Biochemist: The surface this nanobody covers is a patch of loops, flanked by strands and a helix, on an AraC effector-binding domain-containing protein from Methanothermobacter.

The target: MIVMIGKRTLDDEKLAVITFTGPFSKTLEVLEEVSDFVSSNDKLEADGDPTVIFYTAPLKDEGRYDVGIPVKGESEGDGKVRIVTIPGHTVIFTEYSEAREEAYRKLIKYVEENRLDVIGAPREILHGDVREIQFPVVL

The starting nanobody: QLQLVESGGGLVQAGGSMRLSCAASGFDDKLSMGWHRQAPGKQRELVAKIYFELTKYDDSVKGRFTISRDNTKNTVYLQMNSLKVEDTAVYYCAAVAFRAPSNEVYWGQGTQVTVSS

This is the structural model for those sequences.
């Protein structure tokens, strides 16, 4: 199967996020909490697909990560949900549906072959049945 | 409390070898860790880093230095071979604590490496 690796520059993005430490298998449960916060807040509107930001290596089974929803509007978070704006940056990215480890390893190989500098935590954007892996880079 | 503790520095003859260790405590993630050095009168510069499963080396040390990590002990190592007088510097361990929207870099106290001719 062909694994397409793309590059794009992203604009600033406002997210409602929860930071969780534990199994990565809890992602959807954490997402439900974020979704409930956003849907119950009349100052916020969801503005894109959910985002997971990994602060522990994503091929482990557990660690620290953010689960978030892009939002528009102006609101404060609560004691659990934070509202943050991530500054614009460049990513390399690829998509997967089933072969997650293979997708990460192909991005790693691409970074090595092109001598890219990875400058931020890896992210996954949840596009339904397909997930997009992003590595923040300096080209 | 996030802490980085370096060990292993000292005096060594040119051509010799030395291994630095950096133990991290109080972190629940160590996605990016590395070594920087600062020679007298110079700016602190990257020597080597590990990010996820990637390694990166400054050109001046490539082939002579090896960075490695023991994920079970939250420890990063710098094996320095074929040492040169110009490798003399204070070596600092660094870790990046990623947290949206910004990242925070943590530094160790530094360990002196002196290479004599």
């Amino acid at each position: 199967m062909i694994v397409m690796i793309g590059k794009r520059t992203l604009d600033d993005e406002k997210l409602a996020v929860i930071t969780f430490t534990g199994p990565f298998s809890k992602t959807l449960e954490v997402l439900e909490e974020v979704s409930d916060f956003v849907s119950s807040n009349d100052k916020l509107e969801a503005d894109g697909d959910p985002t997971v930001i990994f602060y522990t290596a994503p091929l482990k089974d557990e660690g620290r990560y953010d689960v978030g929803i892009p939002v528009k509007g102006e609101s404060e978070g609560d004691g659990k949900v934070r509202i943050v704006t991530i500054p614009g940056h460049t990513v390399i990215f690829t998509e997967y549906s089933e072969a997650r480890e293979e997708a990460y390893r192909k991005l790693i190989k691409y970074v090595e072959e092109n001598r890219l500098d990875v400058i931020g935590a890896p992210r996954e954007i949840l596009h339904g049945d397909v997930r997009e892996i992003q590595f923040p880079v300096v080209l | 409390q996030l802490q980085l503790v370096e060990s292993g520095g000292g005096l060594v003859q040119a051509g010799g070898s030395m291994r630095l260790s950096c133990a991290a405590s109080g972190f629940d993630d160590k996605l990016s860790m590395g070594w920087h050095r600062q020679a007298p009168g110079k700016q602190r510069e990257l020597v080597a880093k590990i990010y996820f499963e990637l390694t990166k080396y400054d050109d001046s040390v490539k082939g002579r230095f090896t960075i490695s990590r023991d994920n079970t002990k939250n420890t990063v190592y710098l094996q320095m071979n074929s040492l040169k007088v110009e490798d003399t510097a204070v070596y600092y361990c660094a870790a990046v604590a990623f947290r949206a929207p910004s990242n925070e870099v943590y530094w160790g106290q530094g360990t002196q490496v002196t290479v004599s001719s």

Structural biologist: The structures are computed rather than measured, so every binding effect is a prediction. Numbering is sequential along each chain, with no antibody scheme. Each step changes the best nanobody so far, the parent sequence.

Biochemist: Take F52->E + E53->Y in CDR2. F52 rests against target A57 and P58, and E53 forms a salt bridge with target R105. What's the effect on binding?

Structural biologist: Neutral, as predicted, so the parent sequence stays. Neither new residue holds a contact, suggesting that the old interactions are dispensable.

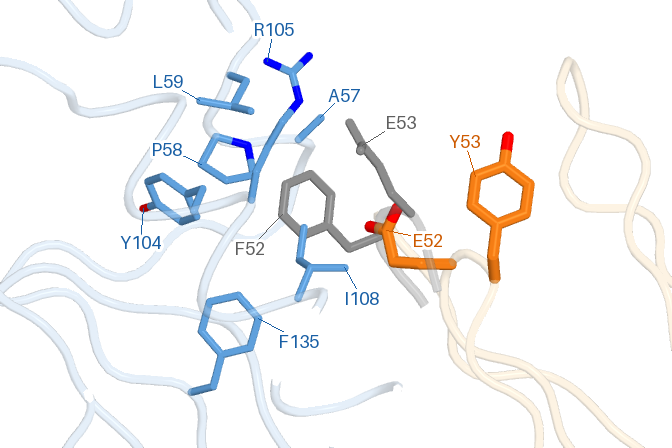
F52->E + E53->Y near target A57, P58 and R105, with old side chains gray, new ones orange and target residues blue. Here and below, any dashes link polar atoms that lie close in one sampled model; a bond that most other predictions lack is treated as absent in the text.

Biochemist: Does F52->L, replacing that same ring beside target A57 and P58, improve on the parent sequence?

Structural biologist: No, predicted binding is on a par, and it isn't kept. Leucine meets target A57 and F135, apparently an adequate hydrophobic substitute.

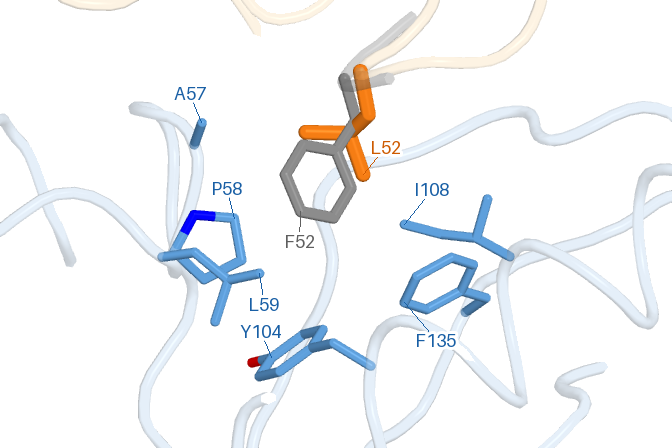
F52->L near target A57, P58 and F135.

Biochemist: In L31->I + Y51->F, L31 grazes target residues 54 to 57 and A121. Y51 lies against target V118 and G120, hydrogen-bonding to the latter's backbone. Should the pair enter affinity maturation?

Structural biologist: No; it is predicted to undermine binding severely, leaving no reliable pose. The lost hydroxyl is a suspect, though this step cannot separate the changes.

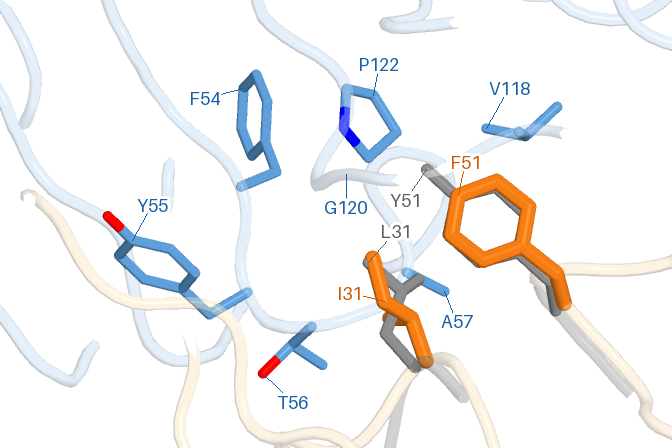
L31->I + Y51->F near target Y55, V118 and G120.

Biochemist: D29->L replaces a CDR1 aspartate that touches target Y55 and pairs with target R64. What's the effect?

Structural biologist: Strongly negative in the model, with no dependable placement. Leucine cannot form the salt bridge, which may explain it.

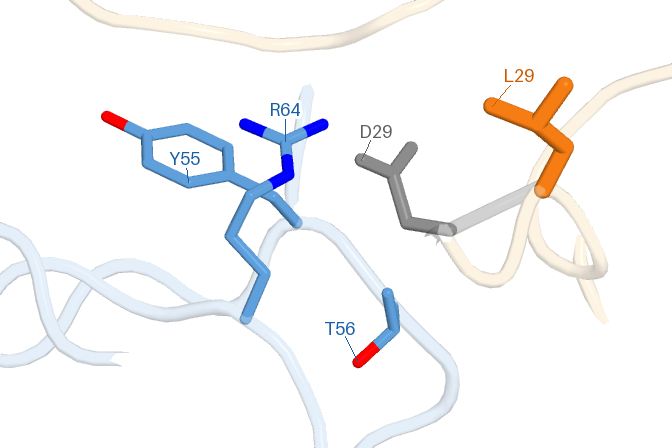
D29->L near target Y55, T56 and R64.

Biochemist: F98 in CDR3 nestles against target Y55, I119, G120 and A121, and its backbone hydrogen-bonds to target R64. Does F98->P improve on the parent sequence?

Structural biologist: No, predicted binding declines sharply and the pose is uncertain. Proline probably sacrifices aromatic packing while constraining the loop.

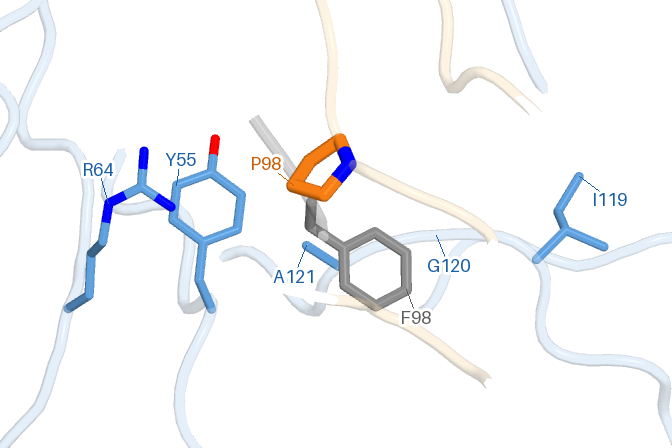
F98->P near target Y55, R64 and I119 to A121.

Biochemist: Y51->F alone removes the hydroxyl from the tyrosine bonded to target G120. Should it go forward?

Structural biologist: No; expected binding is far weaker, with no convincing complex. Losing the hydroxyl is enough, plausibly because it satisfies a backbone polar group on the target.

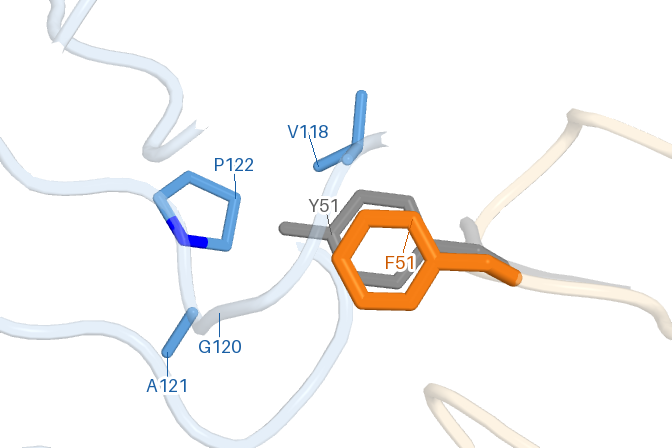
Y51->F near target V118, G120 and P122.

Biochemist: L31->I + Y51->N revisits the leucine skimming target Y55 and the tyrosine against target V118 and G120. The effect, briefly?

Structural biologist: Very negative, by prediction, and no clear pose emerges. Asparagine is polar but may be too short to replace tyrosine; L31->I could also contribute.

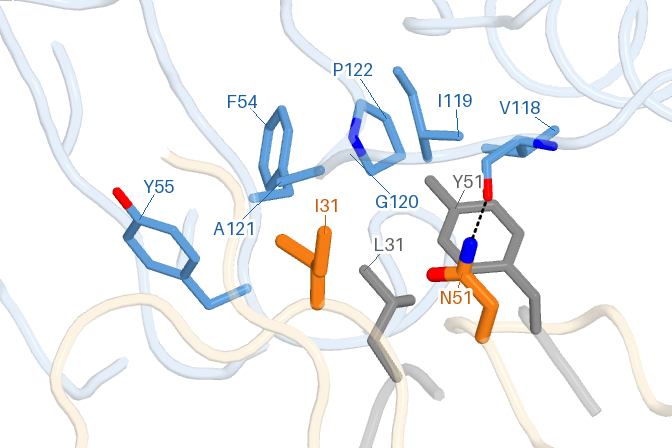
L31->I + Y51->N near target Y55, V118 and G120.

Biochemist: In D28->T + K56->H, D28 brushes target T56 and R64, while K56 just reaches target D117. Is binding better than with the parent sequence?

Structural biologist: Yes, predicted binding improves, and both changes are kept. H56 settles against target D117, T28 only grazes target T56, and binder D29 loses its packing against target Y55. The histidine's fit may help, but neither change is isolated.

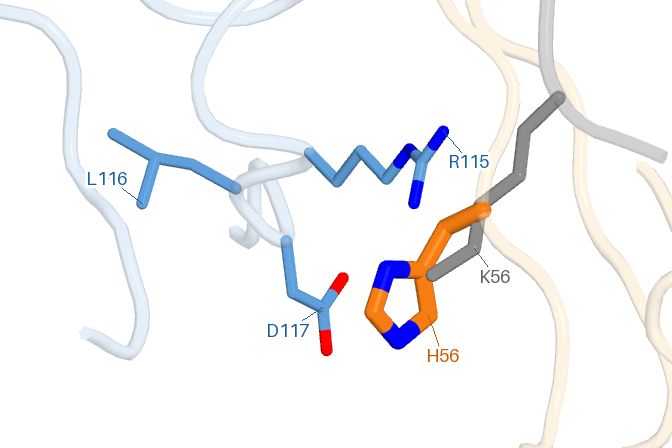
K56->H near target R115, L116 and D117.

Biochemist: Next is D29->P + N103->D. D29 now lightly touches target Y55, T56 and R64; N103 hydrogen-bonds to the backbone of target I119. Should these join the maturation round?

Structural biologist: No; modelled binding is much poorer, without a trustworthy pose. Proline may distort CDR1, and aspartate lacks asparagine's side-chain hydrogen-bond donor. Either could be responsible.

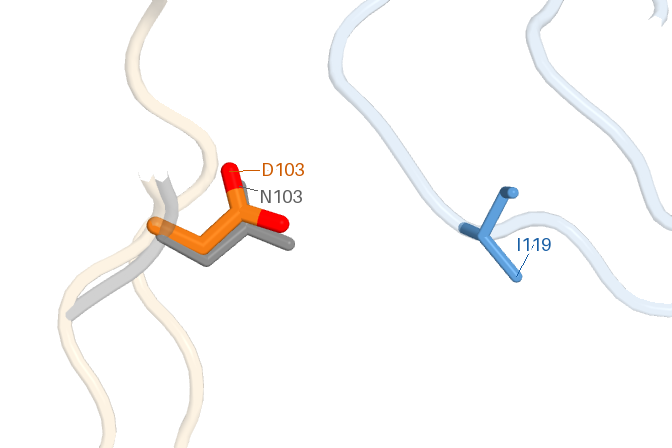
N103->D near target I119, with the variant laid onto the earlier design's pose.

Biochemist: K30->D reverses the charge of a CDR1 residue bonded backbone to backbone with target Y55. Its effect?

Structural biologist: Positive, by prediction, and it joins the parent sequence. D30 keeps that bond, adds one to the backbone of target A57, and forms a salt bridge with target K60. An acid probably suits this lysine-bearing loop better. Some CDR2 contacts shift too.

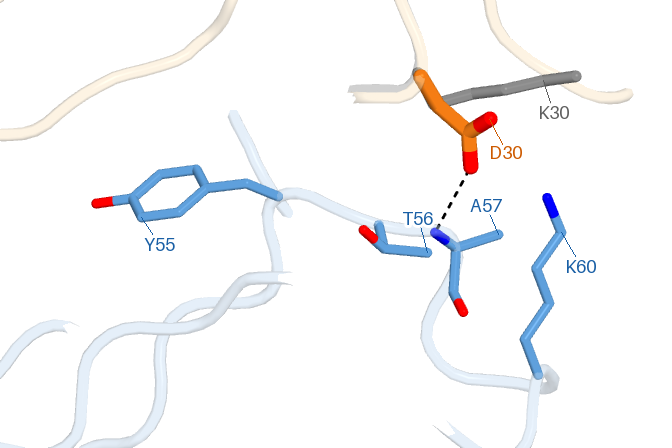
K30->D near target Y55, A57 and K60.

Biochemist: In L54->H + F98->W, L54 sits against target I108, V111, V118 and F135, and F98 against target Y55 and I119 to A121. Does the pair improve binding?

Structural biologist: No, computed binding falls steeply. H54 retains only target V111 while hydrogen-bonding to the backbone of target L116; W98 trades target I119 for P122. Lost hydrophobic packing or the bulkier ring could be the cause.

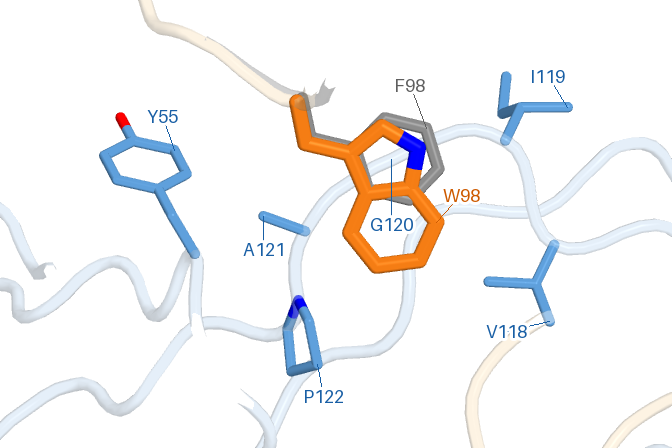
F98->W near target Y55, I119 and P122.

Biochemist: Consider F52->L + R99->G. F52 now contacts target I108, and R99 lies against target R64. Should these go into maturation?

Structural biologist: Yes; they are predicted to boost binding, and both carry forward. L52 meets target A57, and G99 skims target Y55. Since F52->L is neutral in the starting sequence, relief of repulsion between the arginines is a plausible reason, though R99->G is never tried alone.

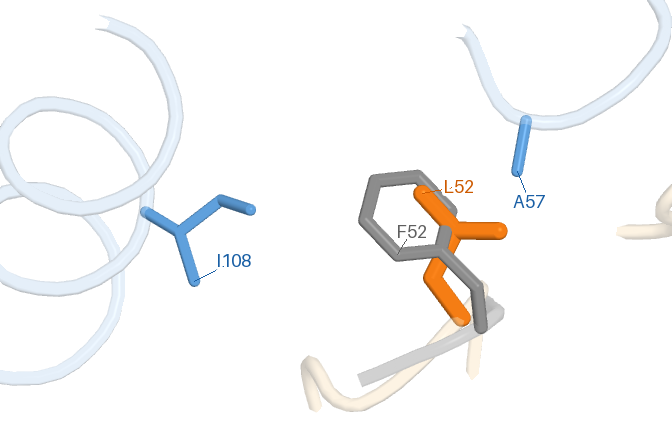
F52->L near target A57 and I108.

Biochemist: With D30->K + Y51->F, the aspartate currently engages target Y55, A57 and K60, and the tyrosine touches target V118 and P122. What's the effect?

Structural biologist: Heavily negative in the prediction, with no settled pose. Lysine probably repels target K60, and each replacement is already disfavored alone. Y51 shows no hydrogen bond in this parent sequence, so that bond may not fully explain the preference for tyrosine.

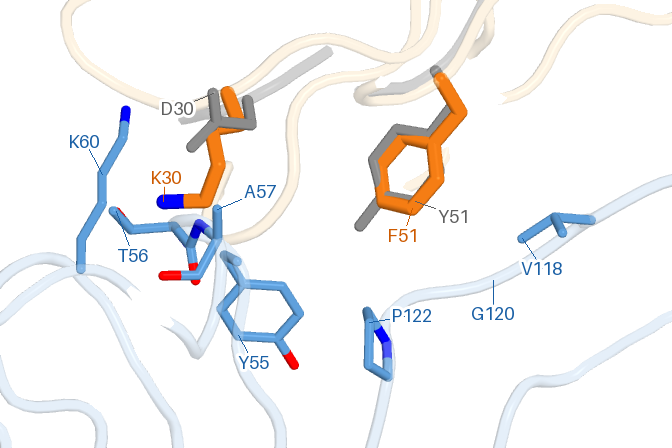
D30->K + Y51->F laid onto the earlier design's pose, near target K60, V118 and P122.

Biochemist: For D29->K + G99->I, D29 again touches target Y55 and pairs with target R64, while G99 hardly meets target Y55. Any improvement over the parent sequence?

Structural biologist: No, expected binding drops greatly, and the placement is unreliable. Lysine may repel target R64, and isoleucine may crowd or stiffen CDR3.

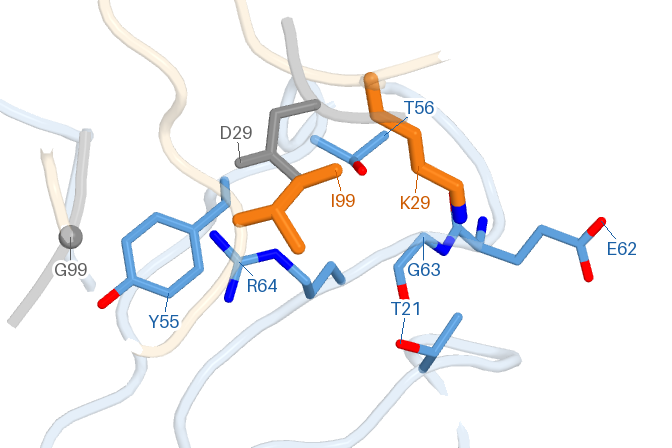
D29->K + G99->I laid onto the earlier design's pose, near target Y55 and R64.

Biochemist: D30->L replaces the aspartate bonded to target Y55, A57 and K60. Should it go forward?

Structural biologist: No; it is predicted to weaken binding. L30 makes no lasting contact, binder D29 switches from target R64 to K60, and binder N103 loses its bond to target I119. The carboxylate at 30 seems to help hold CDR1 in place.

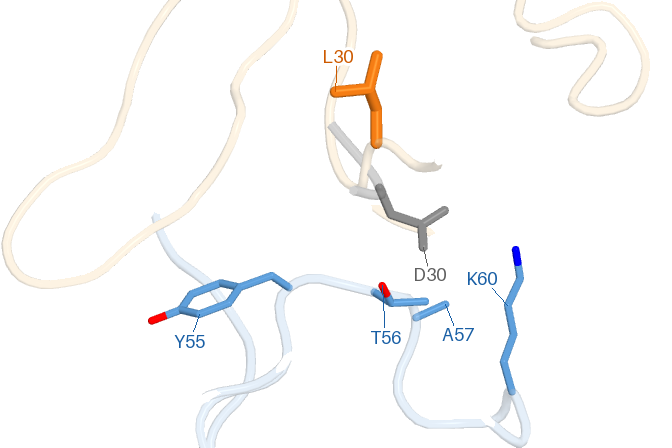
D30->L near target Y55, A57 and K60.

Biochemist: Which variant ranks best overall?

Structural biologist: The one carrying D28->T + K30->D + F52->L + K56->H + R99->G, predicted to bind far better than the start.

Its sequence: QLQLVESGGGLVQAGGSMRLSCAASGFTDDLSMGWHRQAPGKQRELVAKIYLELTHYDDSVKGRFTISRDNTKNTVYLQMNSLKVEDTAVYYCAAVAFGAPSNEVYWGQGTQVTVSS

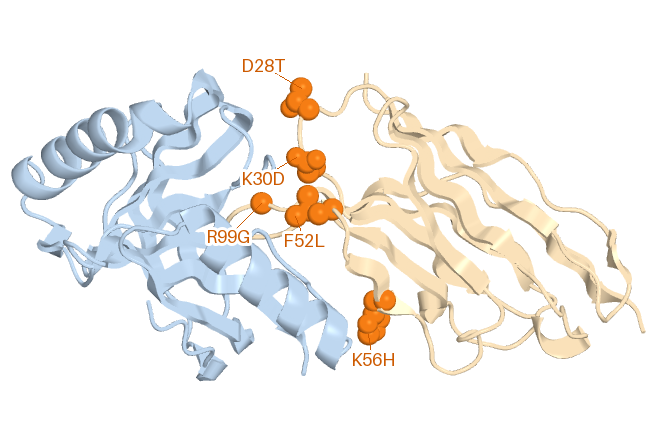
The final complex, with the target pale blue, the binder pale orange and side chains that differ from the start as orange spheres.

Biochemist: What does this target want from a binder?

Structural biologist: The predictions favor aspartates at binder positions 29 and 30, facing target R64 and K60. Along the target loop from D117 to P122, they favor tyrosine at binder 51, hydroxyl included, and phenylalanine at 98, which also reaches target Y55.

Paired changes give less direct support for the binder's hydrophobic L54 against the target helix, H56 against target D117, N103 bonding to the backbone of target I119, and a small, uncharged residue at 99. Binder K49 pairs with target D117, and binder A100 and P101 lie along a target strand, but none of these is varied. Binder positions 52 and 53 look tolerant.

The predictions argue against lysine or leucine at binder 30, leucine at 29, phenylalanine at 51, proline at 98 and, probably, any positive charge beside target R64.